# Residue replacements in a minibinder for a Chloroflexota response regulator

The target is a response regulator from a Chloroflexota bacterium, possibly a single domain of the protein.

Target sequence: MTSDEPEATTHNETNRQTILLVVDDDEDIGEFIAQALKDETPYQVLHVTDAARALETINSIKPSLFILDYSLPGIDGLKLADHLHLVEGLETIPIVMMSAVSPPAKEMRKRKITFLSKPFELNDLFATIEKLLAEQKK

Starting binder sequence: SSEEVVRFLRKAFRFFSPEEPSEEEFERALEEVLEEDEEEEEEEEEEEESLAARVYRLLRRLMRKLRELREQQ

In silico complex, binder last:
Amino acid sequence: MTSDEPEATTHNETNRQTILLVVDDDEDIGEFIAQALKDETPYQVLHVTDAARALETINSIKPSLFILDYSLPGIDGLKLADHLHLVEGLETIPIVMMSAVSPPAKEMRKRKITFLSKPFELNDLFATIEKLLAEQKK
Amino acid sequence: SSEEVVRFLRKAFRFFSPEEPSEEEFERALEEVLEEDEEEEEEEEEEEESLAARVYRLLRRLMRKLRELREQQ
Repeated sequence: MTSDEPEATTHNETNRQTILLVVDDDEDIGEFIAQALKDETPYQVLHVTDAARALETINSIKPSLFILDYSLPGIDGLKLADHLHLVEGLETIPIVMMSAVSPPAKEMRKRKITFLSKPFELNDLFATIEKLLAEQKK
Repeated sequence: SSEEVVRFLRKAFRFFSPEEPSEEEFERALEEVLEEDEEEEEEEEEEEESLAARVYRLLRRLMRKLRELREQQ
């Protein structure tokens, strides 16, 4: 006898809210990643399709981790990452960058960004996220 | 639609799978996964599933079948 009943929710759900923000202009891929994360992790996952929407979203929501595509309309993901880390309260929020091209190692070490080269296995994404979130809590 | 599912599944496979099956291996595995999914859909009438959720589930099955074919040589 197995039970799929959700646990009773507490009245202070913000203490349990880990939010992942996916920024990817490819709606199919971004939604796919968000769904895979929702299925495989207990986290809340949001997907937006451009940097402007990401910057609007962080005005009201404080993500615990960003998943950025390198190729975004109008701005590359490295520049978006720099902007996000300048926001008060987000300075140390980890960023996973997805890219078909390898950025120079110097640029990656200069920034606290974890790079996943396309194509990548979803399990590598999941493991990377868990590692980064565990490090953040320390 | 079935065409939308297949298009999306092919795209997700290229993005998230390092596997490089032959075209014949891929098409065979794809056909099997789609047939199994259609049979399950006919047997289940509850809980709508988003396109992305369905495609994620199908991708996992597809990758499993391709691995099994390689082990059979």

All structures and effects on binding described here are inferred by computation, not observed in experiments.

## Binder positions 56 and 16

Round 1 changes Tyr56 to Arg in the binder's third helix. The tyrosine lies against the target's Phe32, Ala36, Asp39, Glu40 and Leu122 and forms a hydrogen bond with Glu40. The variant is expected to be a weaker binder, so the starting sequence remains the working design, the best so far and the basis for the next round. Arginine forms a salt bridge with Glu40 and still touches Phe32 and Ala36, but loses Asp39 and Leu122. A charge pair apparently does not make up for a broad ring that covers nonpolar surface while offering a hydroxyl to the acid.

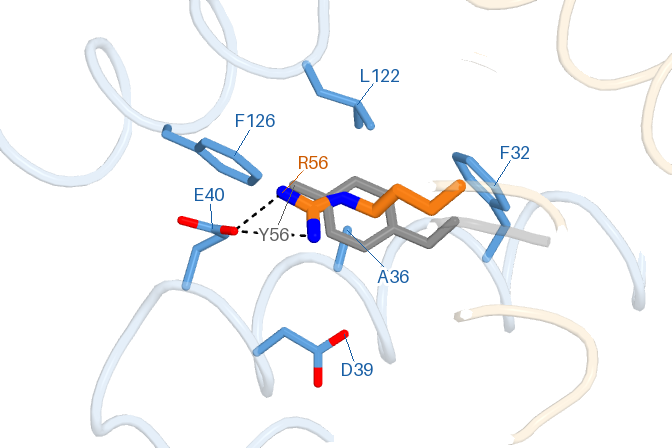
Tyr56 to Arg near the target's Phe32, Ala36, Asp39, Glu40 and Leu122, with the old side chain in gray, the new one in orange and target residues in blue. Each close-up shows one of several predicted models, with close polar atoms joined by dashes; the text counts only contacts that most of the models share.

Round 2 changes Phe16 to Glu in the binder's first helix, where the ring sits among the target's Ile29, Phe32, Ile33, Phe120 and Leu122. A much weaker binder is expected. Glutamate retains only the contact with Leu122. The binder's Phe15 gains a contact with the target's Ile33 but loses its backbone hydrogen bond to Phe120, and the binder's Pro18 and Val55 lose contacts too. The likely cause is that a carboxylate gives up water on entering this hydrophobic pocket and finds no partner in return.

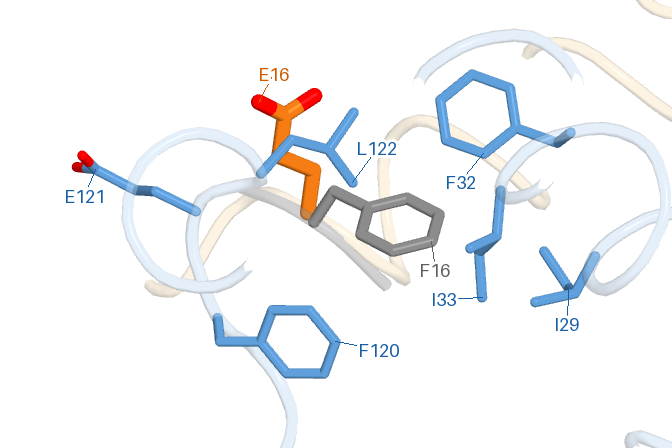
Phe16 to Glu, shown with the target's Ile29, Phe32, Ile33, Phe120 and Leu122.

## Along the binder's first helix

In round 3 the replacement is Lys11 to Asn. This binder lysine forms salt bridges with the target's Asp26 and Asp28 and rests against Ile29. The variant is expected to bind much more weakly. Asparagine only grazes Asp26 and Ile29, and the backbone hydrogen bond from the binder's Phe15 to the target's Phe120 disappears. Short and neutral, asparagine probably lacks both the reach and the charge that the two aspartates call for.

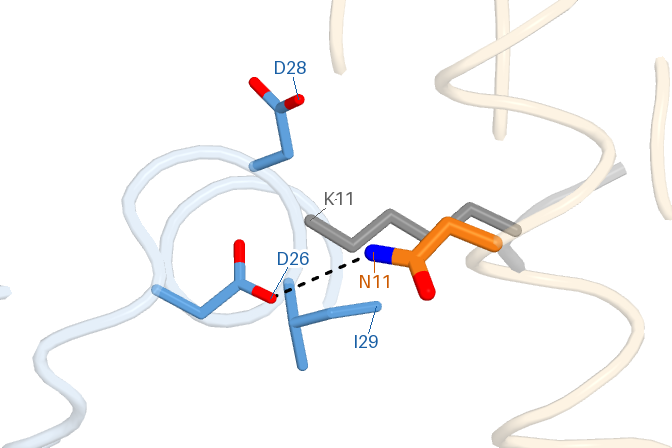
Lys11 to Asn beside the target's Asp26, Asp28 and Ile29.

Round 4 combines Lys11 to Arg, Phe15 to Arg and Phe16 to Glu. The binder's Lys11 pairs with the target's aspartates, and Phe16 occupies the pocket. Between them, Phe15 touches the target's Ile29, Lys118 and Phe120, with its backbone bonded to that of Phe120. The combination is expected to be a much weaker binder. Its position on the target cannot be predicted reliably, so no new contacts can be described. Glu16 was damaging alone and may be explanation enough, which leaves the effects of the arginines unknown.

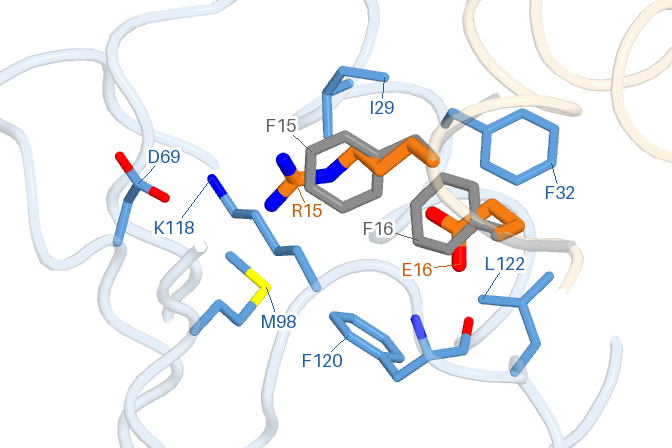
Phe15 to Arg and Phe16 to Glu, with the variant superimposed on the working design's pose near the target's Ile29, Phe32, Lys118 and Phe120.

Round 5 makes the replacements Arg7 to Trp, Phe8 to Tyr and Ala12 to Pro. The binder's Arg7 forms a salt bridge with the target's Asp28, Phe8 touches Asp28 and Phe32, and Ala12 lies against Phe32. Much weaker binding is expected, and the modelled placement is again uncertain. Proline lacks the backbone NH needed within a helix and could distort this one, while tryptophan cannot keep the salt bridge. The contribution of each replacement cannot be separated.

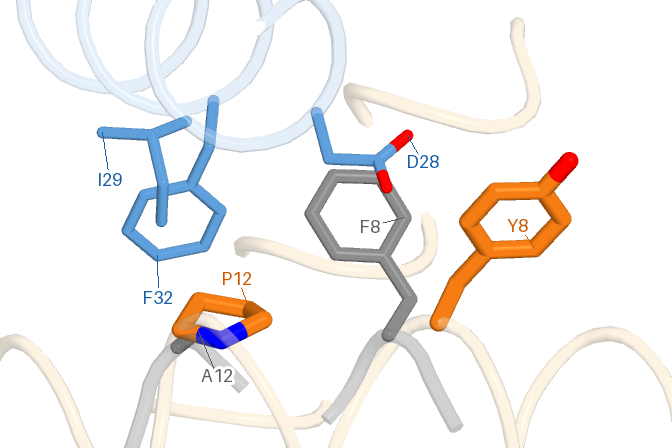
Phe8 to Tyr and Ala12 to Pro, drawn with the target's Asp28, Ile29 and Phe32.

Round 6 changes Arg14 to Ile, at a binder position that only brushes the target's Pro119. The result is expected to be a weaker binder. Isoleucine is just as marginal to the interface, but the neighboring Phe15 loses its backbone hydrogen bond to the target's Phe120. Direct contacts at position 14 do not explain the result. Possibly a side chain that branches close to the backbone unsettles the end of the helix.

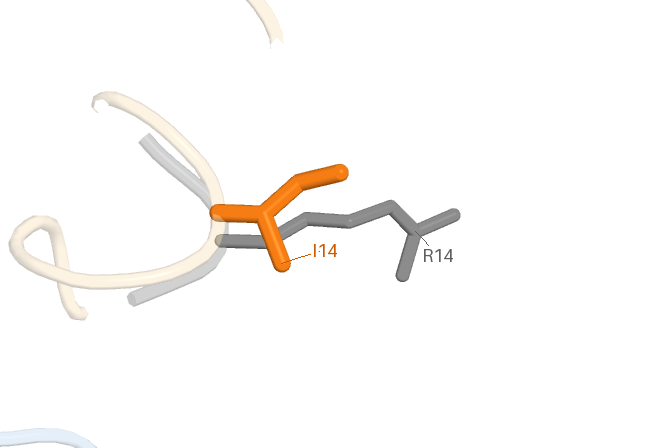
Arg14 to Ile, with no target residue near enough to be drawn.

Round 7 brings together Lys11 to Tyr, Pro18 to Ala and Ala52 to Gln. Besides the lysine's salt bridges, these binder positions supply a contact from Pro18, in the loop after the first helix, to the target's Glu121, and from Ala52, in the third helix, to Glu31 and Gln35. This variant is expected to bind more weakly. Tyr11 forms a hydrogen bond with the target's Asp26 and touches Ile29, the Ala18 backbone bonds to Glu121, and Gln52 meets Glu31 and Phe32. Loss of the salt bridges is a plausible cause, in line with round 3, although the other replacements may contribute.

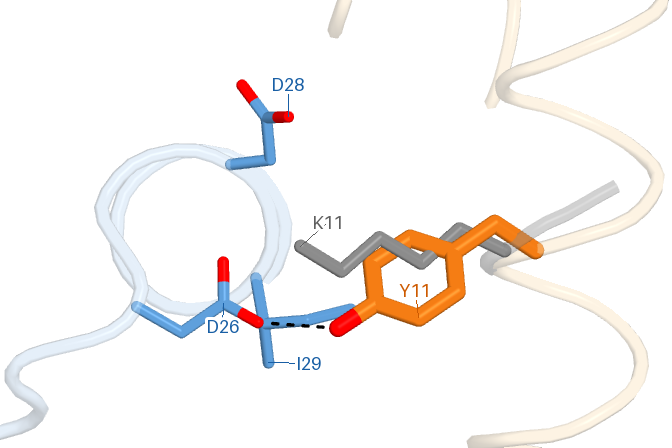
Lys11 to Tyr next to the target's Asp26, Asp28 and Ile29.

Round 8 changes Lys11 to Arg, Phe16 to Tyr and Ser17 to Glu. The binder's lysine serves the aspartate pair, the phenylalanine sits in the pocket, and the loop serine lightly touches the target's Pro119 and Phe120. The expectation is a much weaker binder. Arg11 keeps both salt bridges, Tyr16 stays in the pocket but loses the target's Ile29, and Glu17 makes no consistent contact. This round alone cannot show which replacement is responsible.

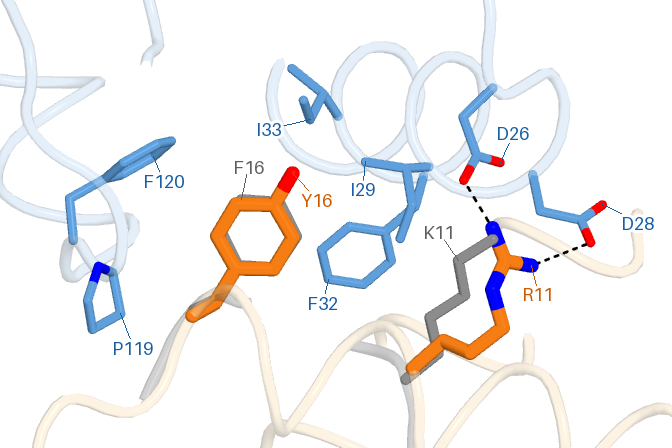
Lys11 to Arg and Phe16 to Tyr among the target's Asp26, Asp28, Ile29, Phe32, Ile33 and Phe120.

Round 9 takes Phe16 to Tyr by itself, adding a hydroxyl to the binder ring enclosed by the target's Ile29, Phe32, Ile33, Phe120 and Leu122. It is expected to be a much weaker binder. Tyrosine touches the same residues, so the list of contacts offers no explanation. The hydroxyl probably crowds the pocket or is buried without a hydrogen bonding partner. This replacement could account for round 8, and together with Glu16 it suggests that the pocket has little tolerance for polar groups.

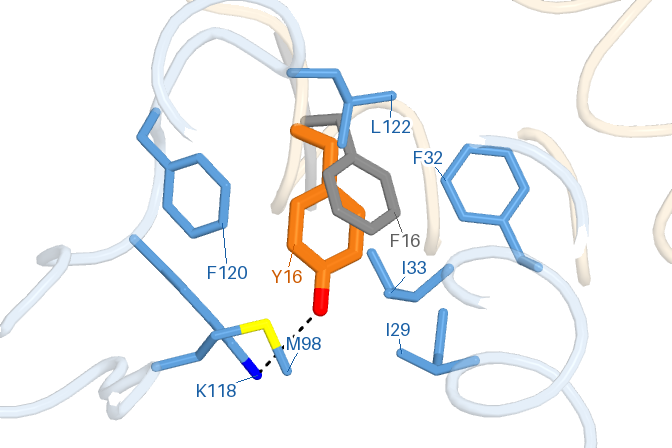
Phe16 to Tyr, surrounded by the target's Ile29, Phe32, Ile33, Phe120 and Leu122.

Round 10 changes the binder's Phe8 to Leu, replacing a ring that touches the target's Asp28 and Phe32. Binding is expected to be about as strong as before, and the working design keeps Phe8. Leucine holds the contact with Asp28 but not with Phe32. The meeting of those two aromatic rings seems to contribute little.

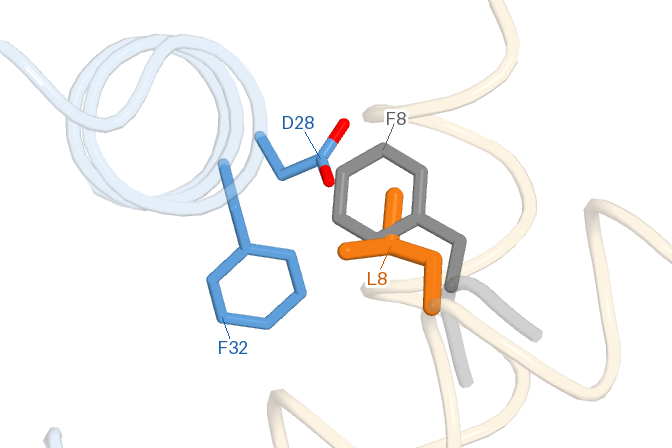
Phe8 to Leu beside the target's Asp28 and Phe32.

Round 11 changes Ala12 to Ile, where the binder's methyl group faces the target's Phe32. A weaker binder is expected. Isoleucine still touches Phe32, but the binder's Phe15 loses its backbone bond to the target's Phe120, and its Tyr56 loses contact with Leu122. The extra bulk probably props the two surfaces apart. More hydrophobic surface is useful only where there is room for it.

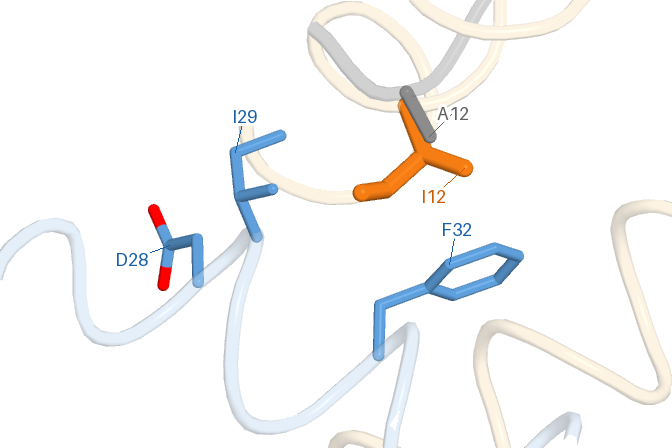
Ala12 to Ile with the target's Asp28, Ile29 and Phe32.

## Around the target's Phe32 and Lys118

Round 12 changes Leu59 to Tyr in the binder's third helix, where the leucine touches the target's Phe32. The variant is expected to be a stronger binder and becomes the working design. Tyrosine keeps Phe32 and also reaches the target's Leu122. Its longer, flat side chain likely covers more of the hydrophobic patch that the binder's Phe16 meets from the first helix.

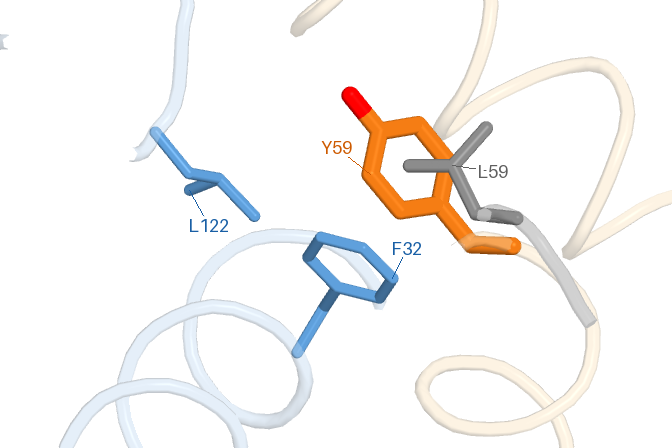
Leu59 to Tyr alongside the target's Phe32 and Leu122.

Round 13 changes Val55 to Phe, one turn earlier in the same binder helix and also in contact with the target's Phe32. This variant is expected to bind more weakly than the working design. The new ring makes only glancing contact with Phe32, and the binder's Lys11 loses its salt bridge to the target's Asp28. The ring may not fit the valine's space, shifting the binder enough to affect the first helix. Positions that face the same target residue can thus differ in the size they accept.

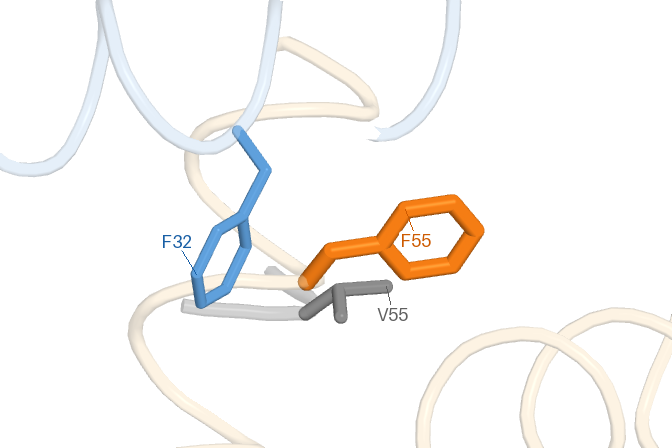
Val55 to Phe near the target's Phe32.

Round 14 changes Phe15 to Gln. In the working design this binder ring touches the target's Ile29 and Lys118, and its backbone bonds to Phe120. A stronger binder is expected, and Gln15 joins Tyr59 in the working design. Glutamine preserves those interactions and adds a hydrogen bond to Lys118, although the binder's Lys11 sits less closely against the target's Asp28. The site appears to suit a side chain with a nonpolar stem for Ile29 and a polar tip for the lysine, in contrast to the pocket around position 16.

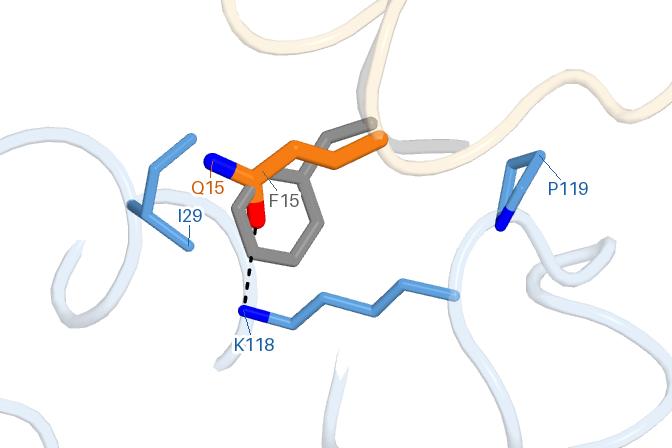
Phe15 to Gln with the target's Ile29, Lys118 and Pro119.

Round 15 changes the binder's Tyr56 to Lys. The tyrosine still spans the target's Phe32, Ala36, Asp39, Glu40 and Leu122, with a hydrogen bond to Glu40. The variant is expected to be a much weaker binder. Lysine forms a salt bridge with Asp39 and touches Phe32, Gln35 and Ala36, but loses Glu40 and Leu122. As with arginine in round 1, a flexible cation seems a poor substitute for the ring, even with acidic partners nearby.

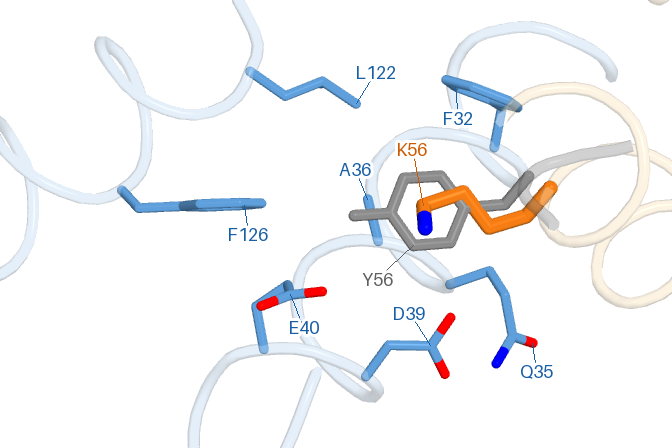
Tyr56 to Lys near the target's Phe32, Gln35, Ala36, Asp39, Glu40 and Leu122.

## The first helix and its adjoining loop

Round 16 changes the binder's Phe8 to Gly, removing the side chain that touches the target's Asp28 and Phe32. The variant is expected to be an equally strong binder, or nearly so, and is not carried forward. Glycine makes no lasting contact. The binder's Arg7 regains a salt bridge with Asp28 that had lapsed in the working design, and Lys11 settles against Asp26 and Asp28, while Pro18 loses a contact with the target's Phe120. As with leucine, the ring appears dispensable, perhaps here because its charged neighbors compensate.

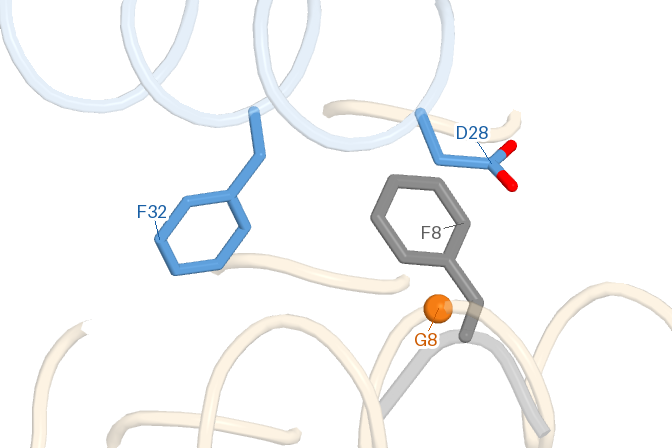
Phe8 to Gly, shown with the target's Asp28 and Phe32.

Round 17 combines Phe16 to Glu, Ser17 to Pro and Tyr59 to Met. The binder's Phe16 fills the pocket, Ser17 skims the target's Pro119 and Phe120, and Tyr59 touches Phe32 and Leu122. Much weaker binding is expected, and no dependable arrangement of the complex emerges. Glu16 is again the likeliest cause, given round 2. Stiffening the loop and removing Tyr59 could add to the effect, but neither is isolated here.

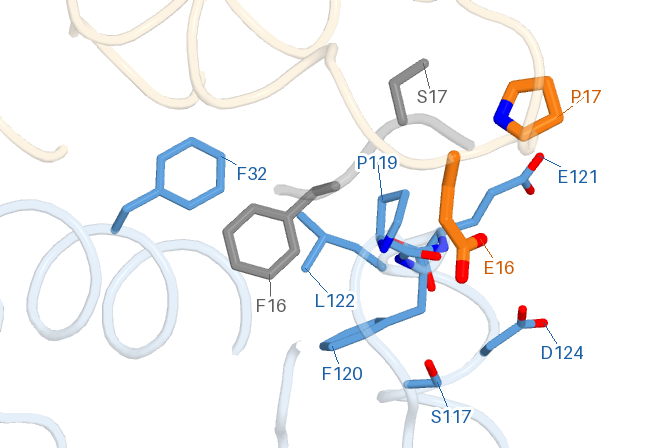
Phe16 to Glu and Ser17 to Pro, with the variant overlaid on the working design's pose near the target's Phe32, Pro119, Phe120, Glu121 and Leu122.

Round 18 changes Lys11 to Arg on its own. The binder's lysine bridges the target's Asp26 and Asp28 and touches Ile29. Little change in binding strength is expected, and the working design keeps lysine. Arginine maintains both salt bridges without the Ile29 contact. Elsewhere, the binder's Met63 gains a contact with the target's Glu121, and Gln15 lies less closely against Lys118. A long, positively charged side chain seems to be what matters here, which suggests that Arg11 was not the main liability in rounds 4 and 8.

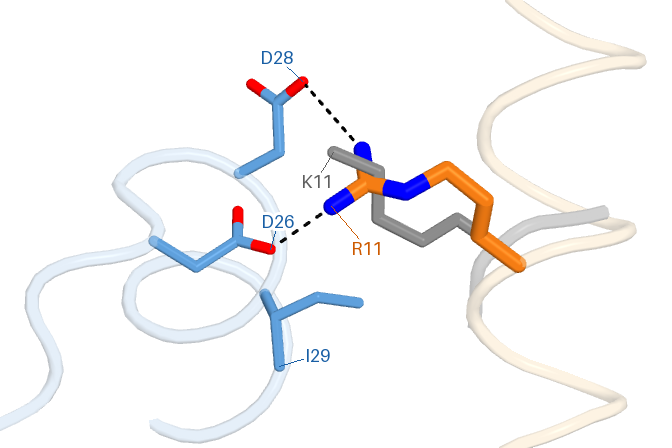
Lys11 to Arg beside the target's Asp26, Asp28 and Ile29.

Round 19 makes the replacements Phe8 to Ile, Pro18 to Lys and Arg64 to Glu. The binder's Phe8 touches the target's Asp28 and Phe32, Pro18 touches Phe120 and Glu121, and Arg64, in the third helix, has no regular partner on the target. The combination is expected to be a stronger binder and becomes the working design. Ile8 retains Asp28, Lys18 rests against Pro119 and forms a backbone hydrogen bond to Glu121, and Glu64 stays clear of the target. The binder's Ala52 and Tyr56 gain contact with the target's Gln35, while Tyr56 leaves Leu122.

The new backbone bond may help, since lysine has the NH that proline lacks. However, Ala18 made such a bond in round 7 within a combination expected to bind more weakly, and none of the present replacements is tested alone, so the credit belongs to the set.

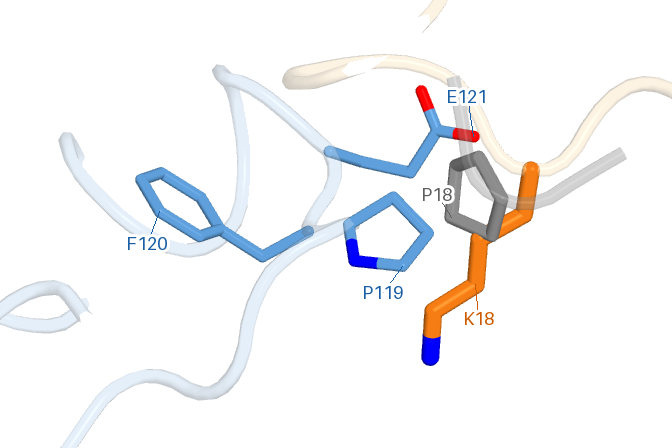
Pro18 to Lys with the target's Pro119, Phe120 and Glu121.

## The whole interface

The best design overall is that of round 19, carrying Phe8 to Ile, Phe15 to Gln, Pro18 to Lys, Leu59 to Tyr and Arg64 to Glu. It is expected to be a much stronger binder than the starting design, and its interface is predicted with confidence.

Final binder sequence: SSEEVVRILRKAFRQFSKEEPSEEEFERALEEVLEEDEEEEEEEEEEEESLAARVYRLYRRLMEKLRELREQQ

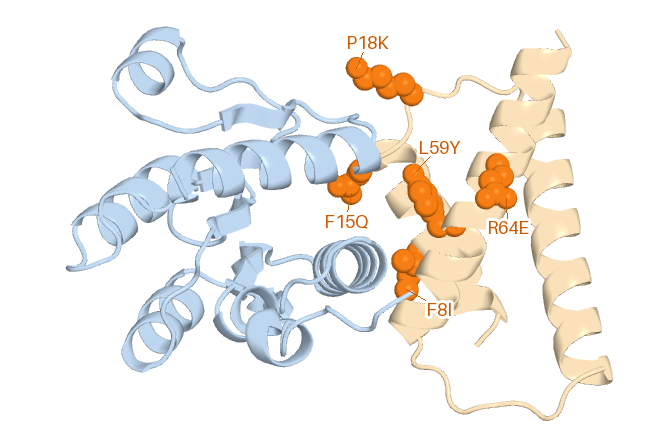
The final complex, with the target in pale blue, the binder in pale orange and side chains that differ from the start as orange spheres.

The predictions favor a binder that covers the target's hydrophobic patch of Ile29, Phe32, Ile33, Phe120 and Leu122. Phenylalanine is preferred at binder position 16, where a charge or even an added hydroxyl should be avoided. Tyrosine is favored at position 59, reaching the target's Phe32 and Leu122, and at position 56, where its ring and hydrogen bond to the target's Glu40 outperform lysine or arginine. Binder positions 12 and 55 do better with alanine and valine than with the bulkier residues tried.

Around this patch, the predictions favor specific polar partners: lysine or arginine at binder position 11 for the target's Asp26 and Asp28, and glutamine at position 15 for Lys118. The backbone bond from position 15 to the target's Phe120 is worth preserving, as several variants with weaker predicted binding lose it, including the one with isoleucine at position 14. The final binder also pairs Arg7 with the target's Asp28, Arg60 with Glu40 and the Lys18 backbone with Glu121, though their separate value is untested, as is the cost of its Glu4 lying near the like-charged Asp28. Binder position 8 is permissive. The modelled target rewards a close nonpolar fit at the center of the site, with charges and hydrogen bonds kept to its rim.